# Shaping a minibinder against a DUF2513 protein

An exposed leucine stands out at this site, projecting from a target helix toward several binder side chains at once. The target is a DUF2513 domain-containing protein from Eubacteriales, and the binder is a helical miniprotein of 68 residues. All structures and outcomes described here are predictions from a structural model, and none has been checked by experiment.

Target sequence: MENNSLKNNELISGISILAVLKYAYTMEISKCLLIEPLLSYTRVLQVLKRTNSNIKSIENLIIKESIVFANFSSRYQDKLLLSVNSIILFEKLGLIKINDGKVQFTGEKFNFSNPTLGGKAKDRIAAAKRLADILMKGDASELYLSLRVEI

Starting binder: MDEEDYKKMTDEQREDLKKQLGILIELIKNGQEEEAIEAAKQIAKDYRKAVGADDDDDLDDFLKIFLN

That leucine is Leu81. In the starting model, the binder's second helix lay against it and its neighbour Leu80, and reached the target's terminal Ile151. The third helix ran past target Ile29, Val84 and Ile88, while the fourth met Leu11, Leu93 and Phe110. Each variant was compared with the parent sequence, meaning the best design up to that point. Substituted residues always belong to the binder, and their contact partners to the target.

## L17F+E26D+E33D

Leu17 rested on Leu81 and Glu26 on Ile151, while Glu33 touched Glu28 and hydrogen bonded to Ser30 and the backbone of Ile29. Computed binding fell sharply. Phe17 found no stable partner, Asp26 only grazed Ile151, and Asp33 traded the hydrogen bonds for contact with Gly101. Weaker packing along the second helix may have contributed.

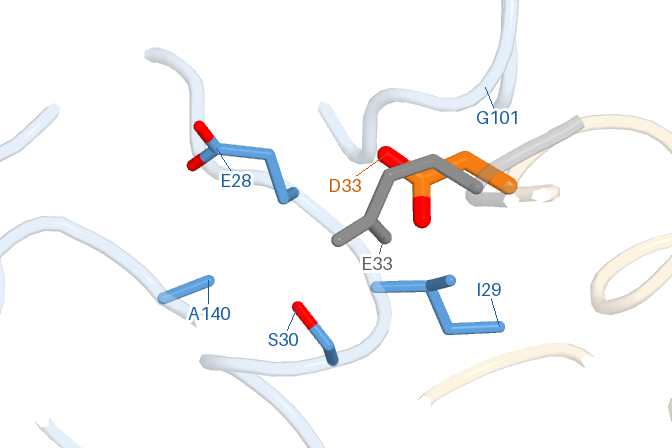
E33D near target Glu28, Ile29, Ser30 and Gly101, with the old side chain gray, the new one orange and target residues blue. In every panel, a dashed line is a polar contact in that particular model; the text follows the consensus of the predictions, so the two can differ.

## E33D+D55I+F66L

Glu33 again started with its hydrogen bonds, Asp55 had no steady partner, and Phe66 sat among Leu11, Ile15, Phe110 and Leu117. This variant ranked better and became the parent sequence. Asp33 lay against Ile29 and Gly101, Ile55 reached Leu89 and Lys92, and Leu66 kept Leu11 and Phe110. Binder Arg48 also left the like charge of target Lys92 and formed a salt bridge with Glu10. Replacing an idle carboxylate with a hydrophobic contact is a plausible source of the gain, though no substitution was isolated.

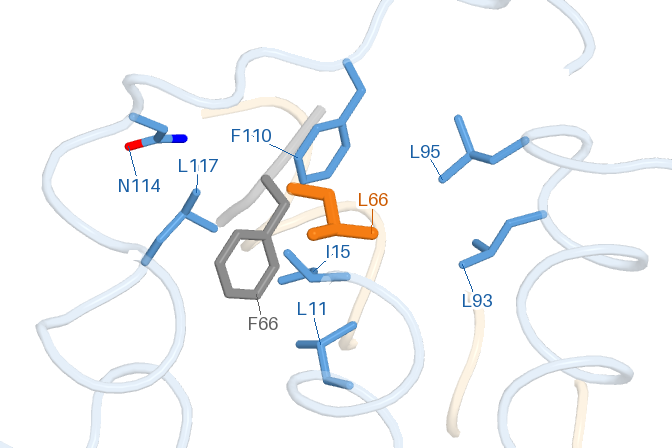
F66L among target Leu11, Ile15, Phe110 and Leu117.

## D56R+L59E

Asp56 merely brushed Lys92, whereas Leu59 nestled against Leu89, Lys92 and Leu93. The result was a large predicted loss. Neither new side chain held a contact, and binder Phe62 came away from Leu89. A carboxylate is costly to bury against leucines, which makes Glu59 the likelier cause.

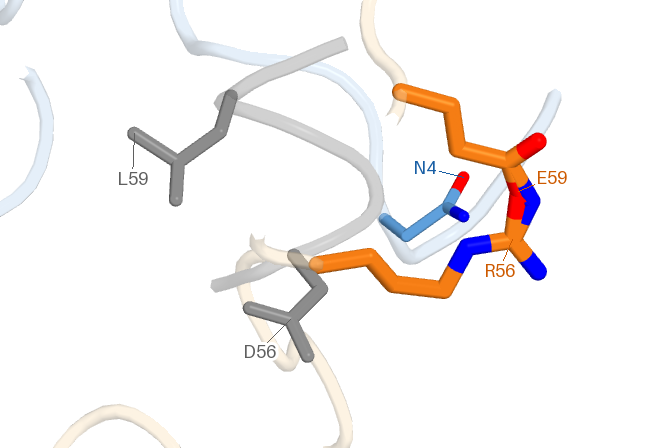
L59E and D56R near target Asn4, with the old binder laid onto the new pose.

## F62N+L66N

Phe62 covered Leu11 and Leu89, and Leu66 touched Leu11 and Phe110. The pair was predicted to be very harmful. Asn62 had no lasting contact, and Asn66 retained only Leu11. Small polar amides probably cover this hydrophobic surface poorly.

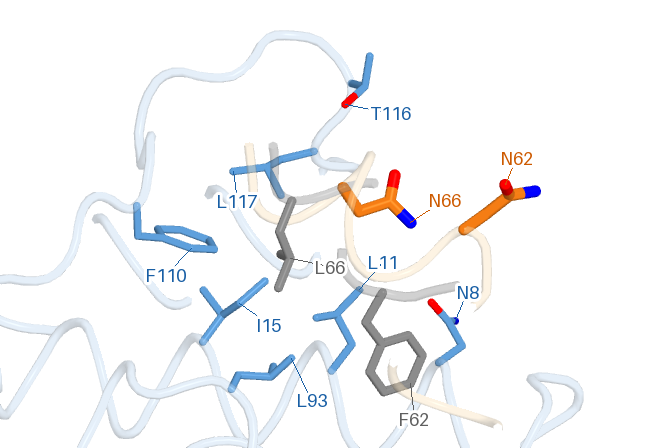
L66N and F62N beside target Leu11, Leu93 and Phe110.

## L21M+K41I

Leu21 spanned Leu80 and Leu81, while Lys41 lay at the fringe of Ile88 and Glu91. Computed binding went down. Met21 kept both leucines and Ile41 only skimmed Ile88, so the contacts offer little explanation.

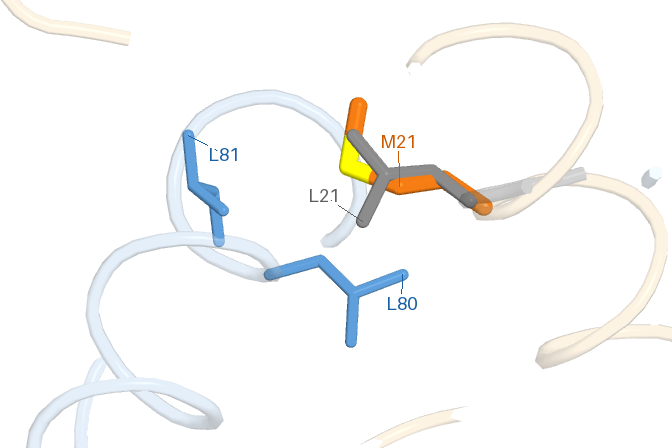
L21M against target Leu80 and Leu81.

## L24H+E26Q+A44S

Leu24 leaned on Leu80, Glu26 on Ile151 and Ala44 on Ile88. The variant ranked worse. Gln26 kept its contact, and Ser44 added a hydrogen bond to Asn85 while staying on Ile88. His24, however, made only glancing contact with Leu33, Leu80 and Val84, and binder Ile43 lost Val84. A polar ring among these aliphatic side chains may have outweighed the new bond.

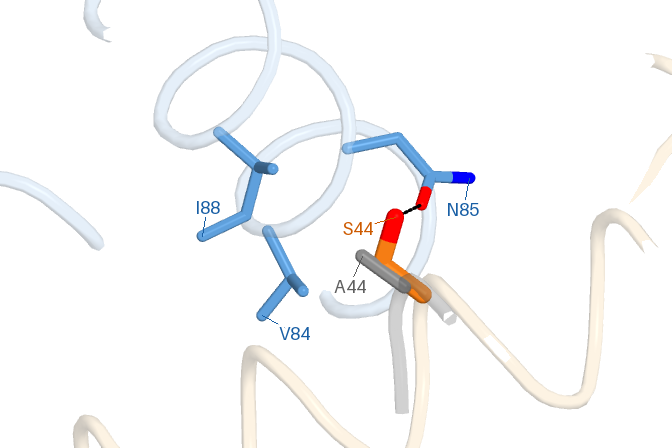
A44S beside target Val84, Asn85 and Ile88.

## I55K+L63F

Ile55 lay across Leu89 and Lys92, and Leu63 touched Leu93. A large predicted loss followed. Phe63 reached Leu11 as well as Leu93, but Lys55 had no steady partner, and binder Leu59 lost Lys92 and Leu93. Repulsion from target Lys92 or crowding by the new ring could each have loosened the fourth helix.

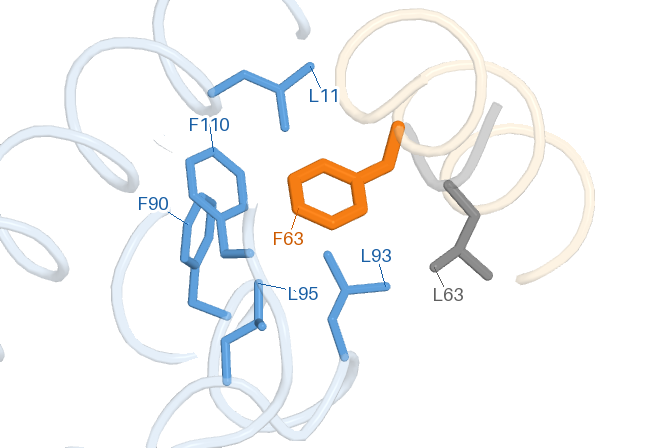
L63F near target Leu11, Phe90 and Leu93.

## I28K+Y47S

Ile28 fitted against Ser30, Leu33 and Tyr144, and Tyr47 against Leu81 and Asn85. Computed binding dropped steeply, and the model could no longer place the binder reliably. Putting a charge into one largely nonpolar contact while stripping the ring from another probably weakened two separate supports.

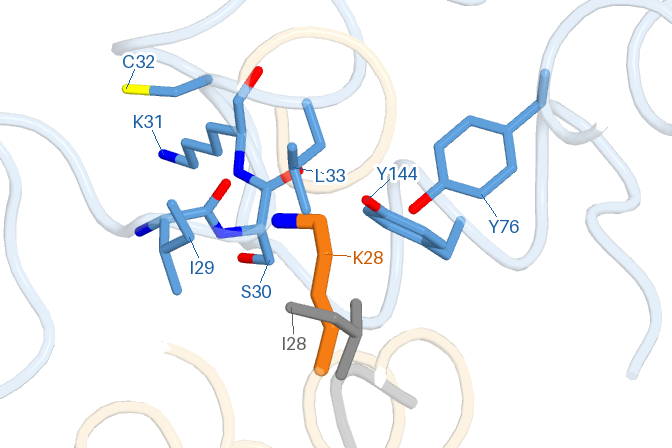
I28K near target Ser30, Leu33 and Tyr144, with the variant laid onto the earlier design's pose.

## E26M+L59Y

Glu26 touched Ile151, and Leu59 met Leu89, Lys92 and Leu93. These substitutions were predicted to be harmless but brought no gain, so the parent sequence stayed. Met26 kept Ile151 and Tyr59 kept both leucines, although binder Ile55 lost Leu89. An aromatic ring can apparently supply the nonpolar surface needed at position 59.

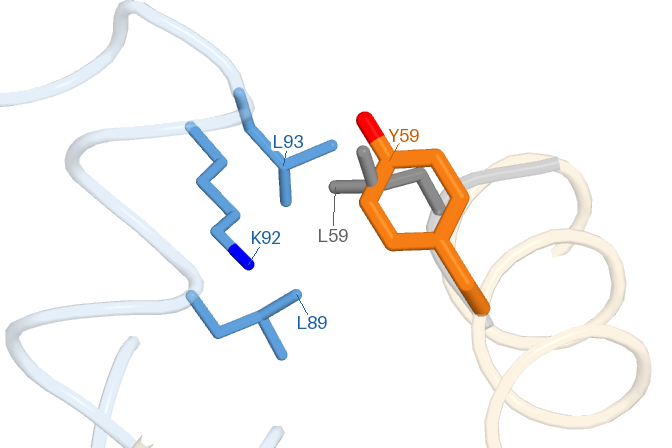
L59Y against target Leu89, Lys92 and Leu93.

## M1I+K29E

Met1 touched Leu81, while Lys29 hydrogen bonded to the backbone of Val149 and lay along Ile151. This variant ranked far worse. Ile1 held Leu81 and added a backbone hydrogen bond with Asp78, but Glu29 lost its bond and hardly reached the target's tail. Glutamate cannot donate to a backbone carbonyl as lysine can, and nearby Glu150 may have repelled it.

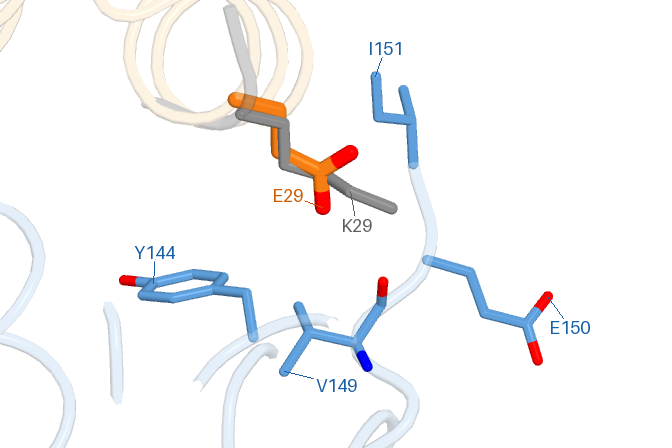
K29E beside target Tyr144, Val149, Glu150 and Ile151.

## L59N+I65F

Leu59 sat on Leu89, Lys92 and Leu93, and Ile65 on Leu11. Computed binding went down a long way. The pose shifted, neither new residue kept a stable contact, and binder Phe62 lost both Leu11 and Leu89. As with glutamate, a polar group at position 59 seems a poor fit, though Phe65 may share the blame.

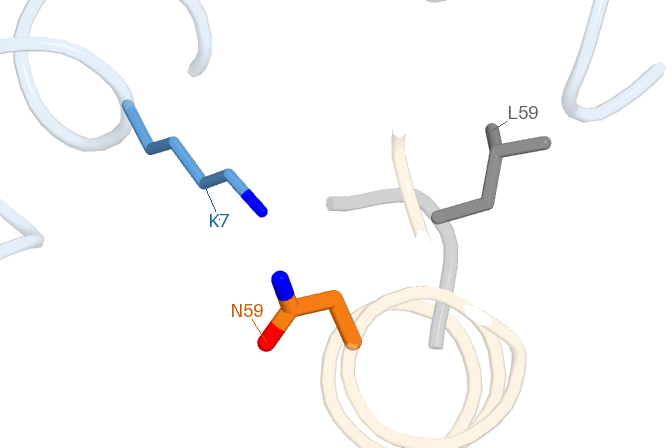
L59N near target Lys7, with the old binder laid onto the new pose.

## E34D+F62Y

Glu34 lay against the like-charged Asp100, and Phe62 against Leu11 and Leu89. The ranking was essentially unchanged, and the variant was not carried forward. Asp34 hydrogen bonded to the backbone of Gly101, and Tyr62 added Leu6 and Leu93. Elsewhere, binder Met1 lost Leu81 and binder Leu59 lost Leu89, perhaps cancelling those additions. Unlike asparagine, tyrosine preserved the ring at position 62.

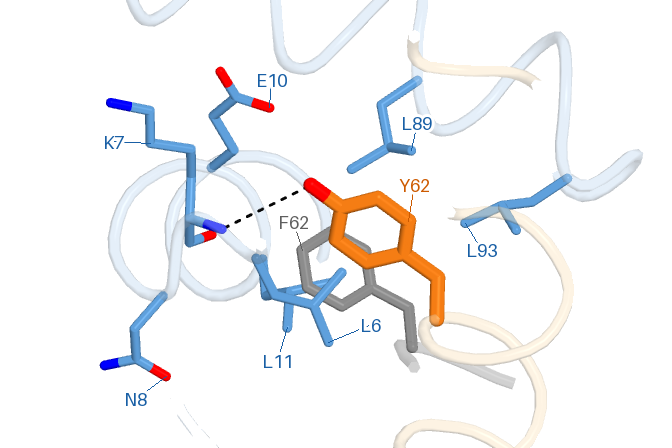
F62Y among target Leu6, Leu11, Leu89 and Leu93.

## E26W+K29N

Glu26 and Lys29 both touched Ile151, and the lysine also bonded to the Val149 backbone. The change was predicted to be harmful. Trp26 scarcely met Ile151, and Asn29 made only faint contacts with the tail. Asparagine can donate a hydrogen bond, but was probably too short to make this one.

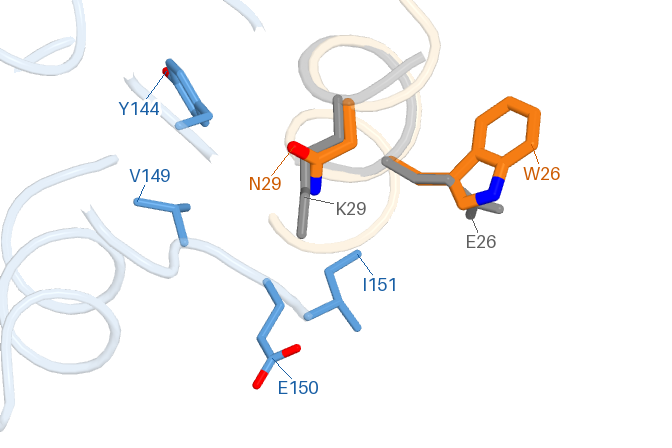
K29N and E26W near target Tyr144, Val149, Glu150 and Ile151.

## E34Q+Y47M

Glu34 bordered Asp100, and Tyr47 covered Leu81 and Asn85. The predicted loss was large, with no dependable binding arrangement. Removing a charge beside Asp100 would ordinarily be benign, so suspicion falls on Met47. Both variants lacking Tyr47 lost a clear pose, although each carried another substitution.

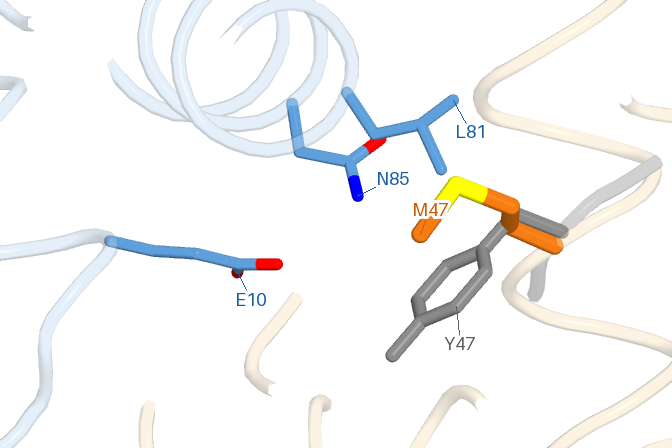
Y47M near target Glu10, Leu81 and Asn85.

## L21F+E26M+A40Q

Leu21 touched Leu80 and Leu81, Glu26 touched Ile151, and Ala40 faced Val84. Computed binding fell heavily. The new residues kept those partners, but binder Leu17, Ile28 and Lys29 lost Leu81, Leu33 and Ile151, respectively. Since Met26 had been tolerated earlier, the bulk of Phe21 or Gln40 probably pushed the second helix out of place.

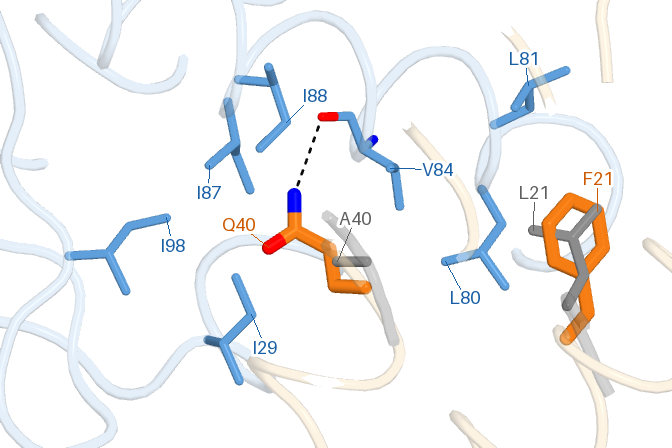
A40Q and L21F against target Leu80, Leu81 and Val84.

## L17K+I55L+L66E

Leu17 met Leu81, Ile55 met Leu89 and Lys92, and Leu66 met Leu11 and Phe110. The variant ranked far worse, and its placement on the target became uncertain. The charges introduced at two hydrophobic contacts are more plausible causes than the conservative I55L.

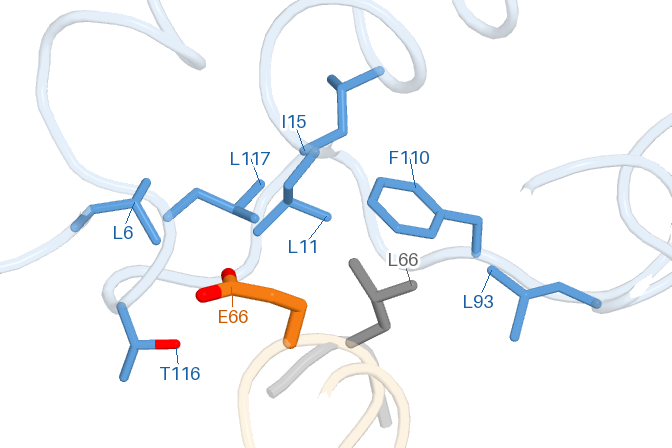
L66E near target Leu11, Phe110 and Leu117.

## I25P+I28L+K41Q

Ile25 contacted Tyr76, Gln77, Leu80 and Ile151, and Ile28 contacted Ser30, Leu33 and Tyr144. Lys41 just reached Ile88 and Glu91. Together these substitutions were predicted to be strongly harmful. Gln41 settled on Ile88, but Pro25 kept only Leu80 and Ile151, Leu28 kept only Ser30, and binder Lys29 lost its hydrogen bond. Proline lacks the amide hydrogen a helix needs and may have distorted this stretch.

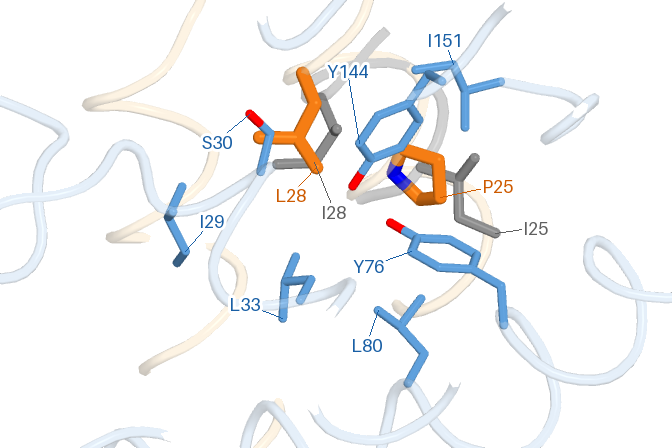
I25P and I28L among target Ser30, Leu33, Tyr76, Leu80, Tyr144 and Ile151.

## L24Y+I43Q

Leu24 rested on Leu80, and Ile43 on Val84. Computed binding went down markedly, and no convincing pose remained. Tyrosine may be too large for position 24, where histidine had also fitted poorly, and glutamine may have disturbed the nonpolar packing around position 43.

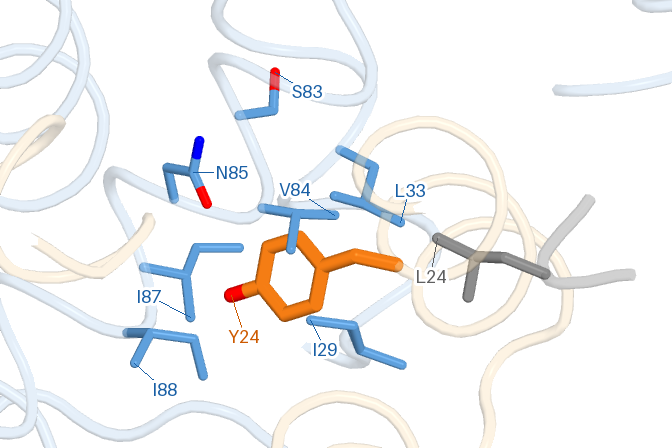
L24Y near target Leu33, Val84 and Ile87, with the variant laid onto the earlier design's pose.

## A44S+L59I

Ala44 touched Ile88, and Leu59 lay against Leu89, Lys92 and Leu93. The result was a predicted gain, and both substitutions were kept. Ser44 again hydrogen bonded to Asn85 without leaving Ile88. Ile59 held Lys92 and Leu93, binder Asp58 took up Leu89, and binder Phe62 moved from Leu89 to Leu93 and Leu95. The new bond, the repacked fourth helix or both may have helped. Ser44 had also appeared in a losing variant, so it was no guarantee of improvement.

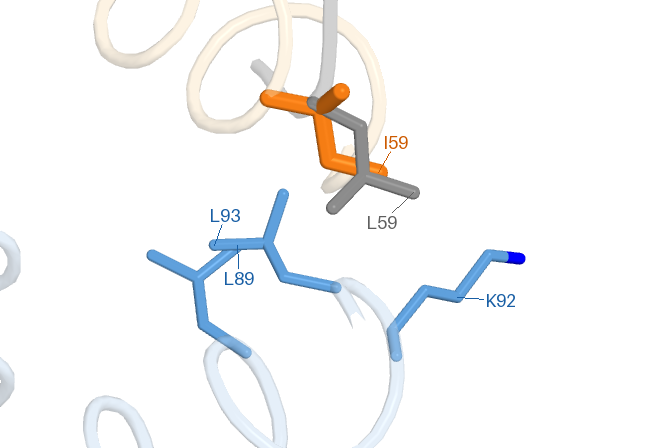
L59I beside target Leu89, Lys92 and Leu93.

## The final design

The best design carried E33D+A44S+D55I+L59I+F66L. It ranked far better than the start, and its interface was predicted with confidence.

Final binder: MDEEDYKKMTDEQREDLKKQLGILIELIKNGQDEEAIEAAKQISKDYRKAVGADIDDDIDDFLKILLN

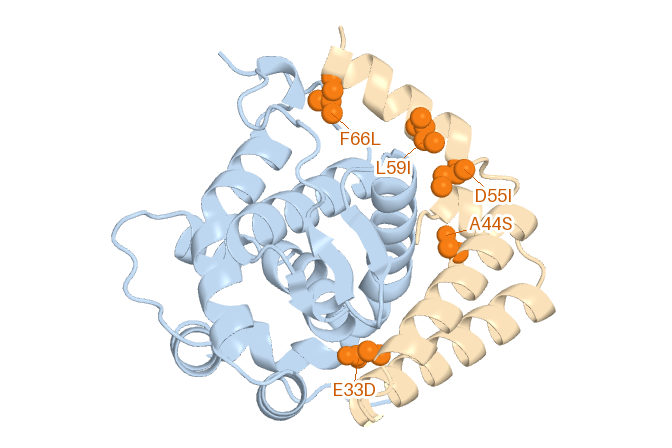
The final complex, with the target pale blue, the binder pale orange and side chains that differ from the start shown as orange spheres.

## What this target wants

The predictions favor broad hydrophobic coverage, secured by a few polar contacts. Because substitutions came in groups, the preferences at single positions remain inferences.

Around target Leu80 and Leu81, the favored binder residues were leucines at 17, 21 and 24 and tyrosine at 47. Isoleucines at 25 and 28 extended this surface toward target Tyr76, Leu33 and Tyr144, and Lys29 supplied a long hydrogen bond donor for the Val149 backbone. Small residues suited the third helix where it passed close to the target, with alanine at 40 facing Val84 and serine at 44 reaching Asn85. Binder Arg48 offered a positive charge to target Glu10.

Along the fourth helix, target Leu89, Leu93 and the nonpolar stem of Lys92 were best matched by isoleucines at 55 and 59, with leucine or tyrosine also workable at 59. The patch around target Leu11 and Phe110 favored an aromatic ring at 62 and a hydrophobic residue such as leucine at 66.

The models argue against charges or small polar groups at these hydrophobic positions, extra bulk at 21, 24 or 40, and proline in the second helix. They also disfavor removing the ring of Tyr47, or replacing Lys29 with a shorter or acidic side chain.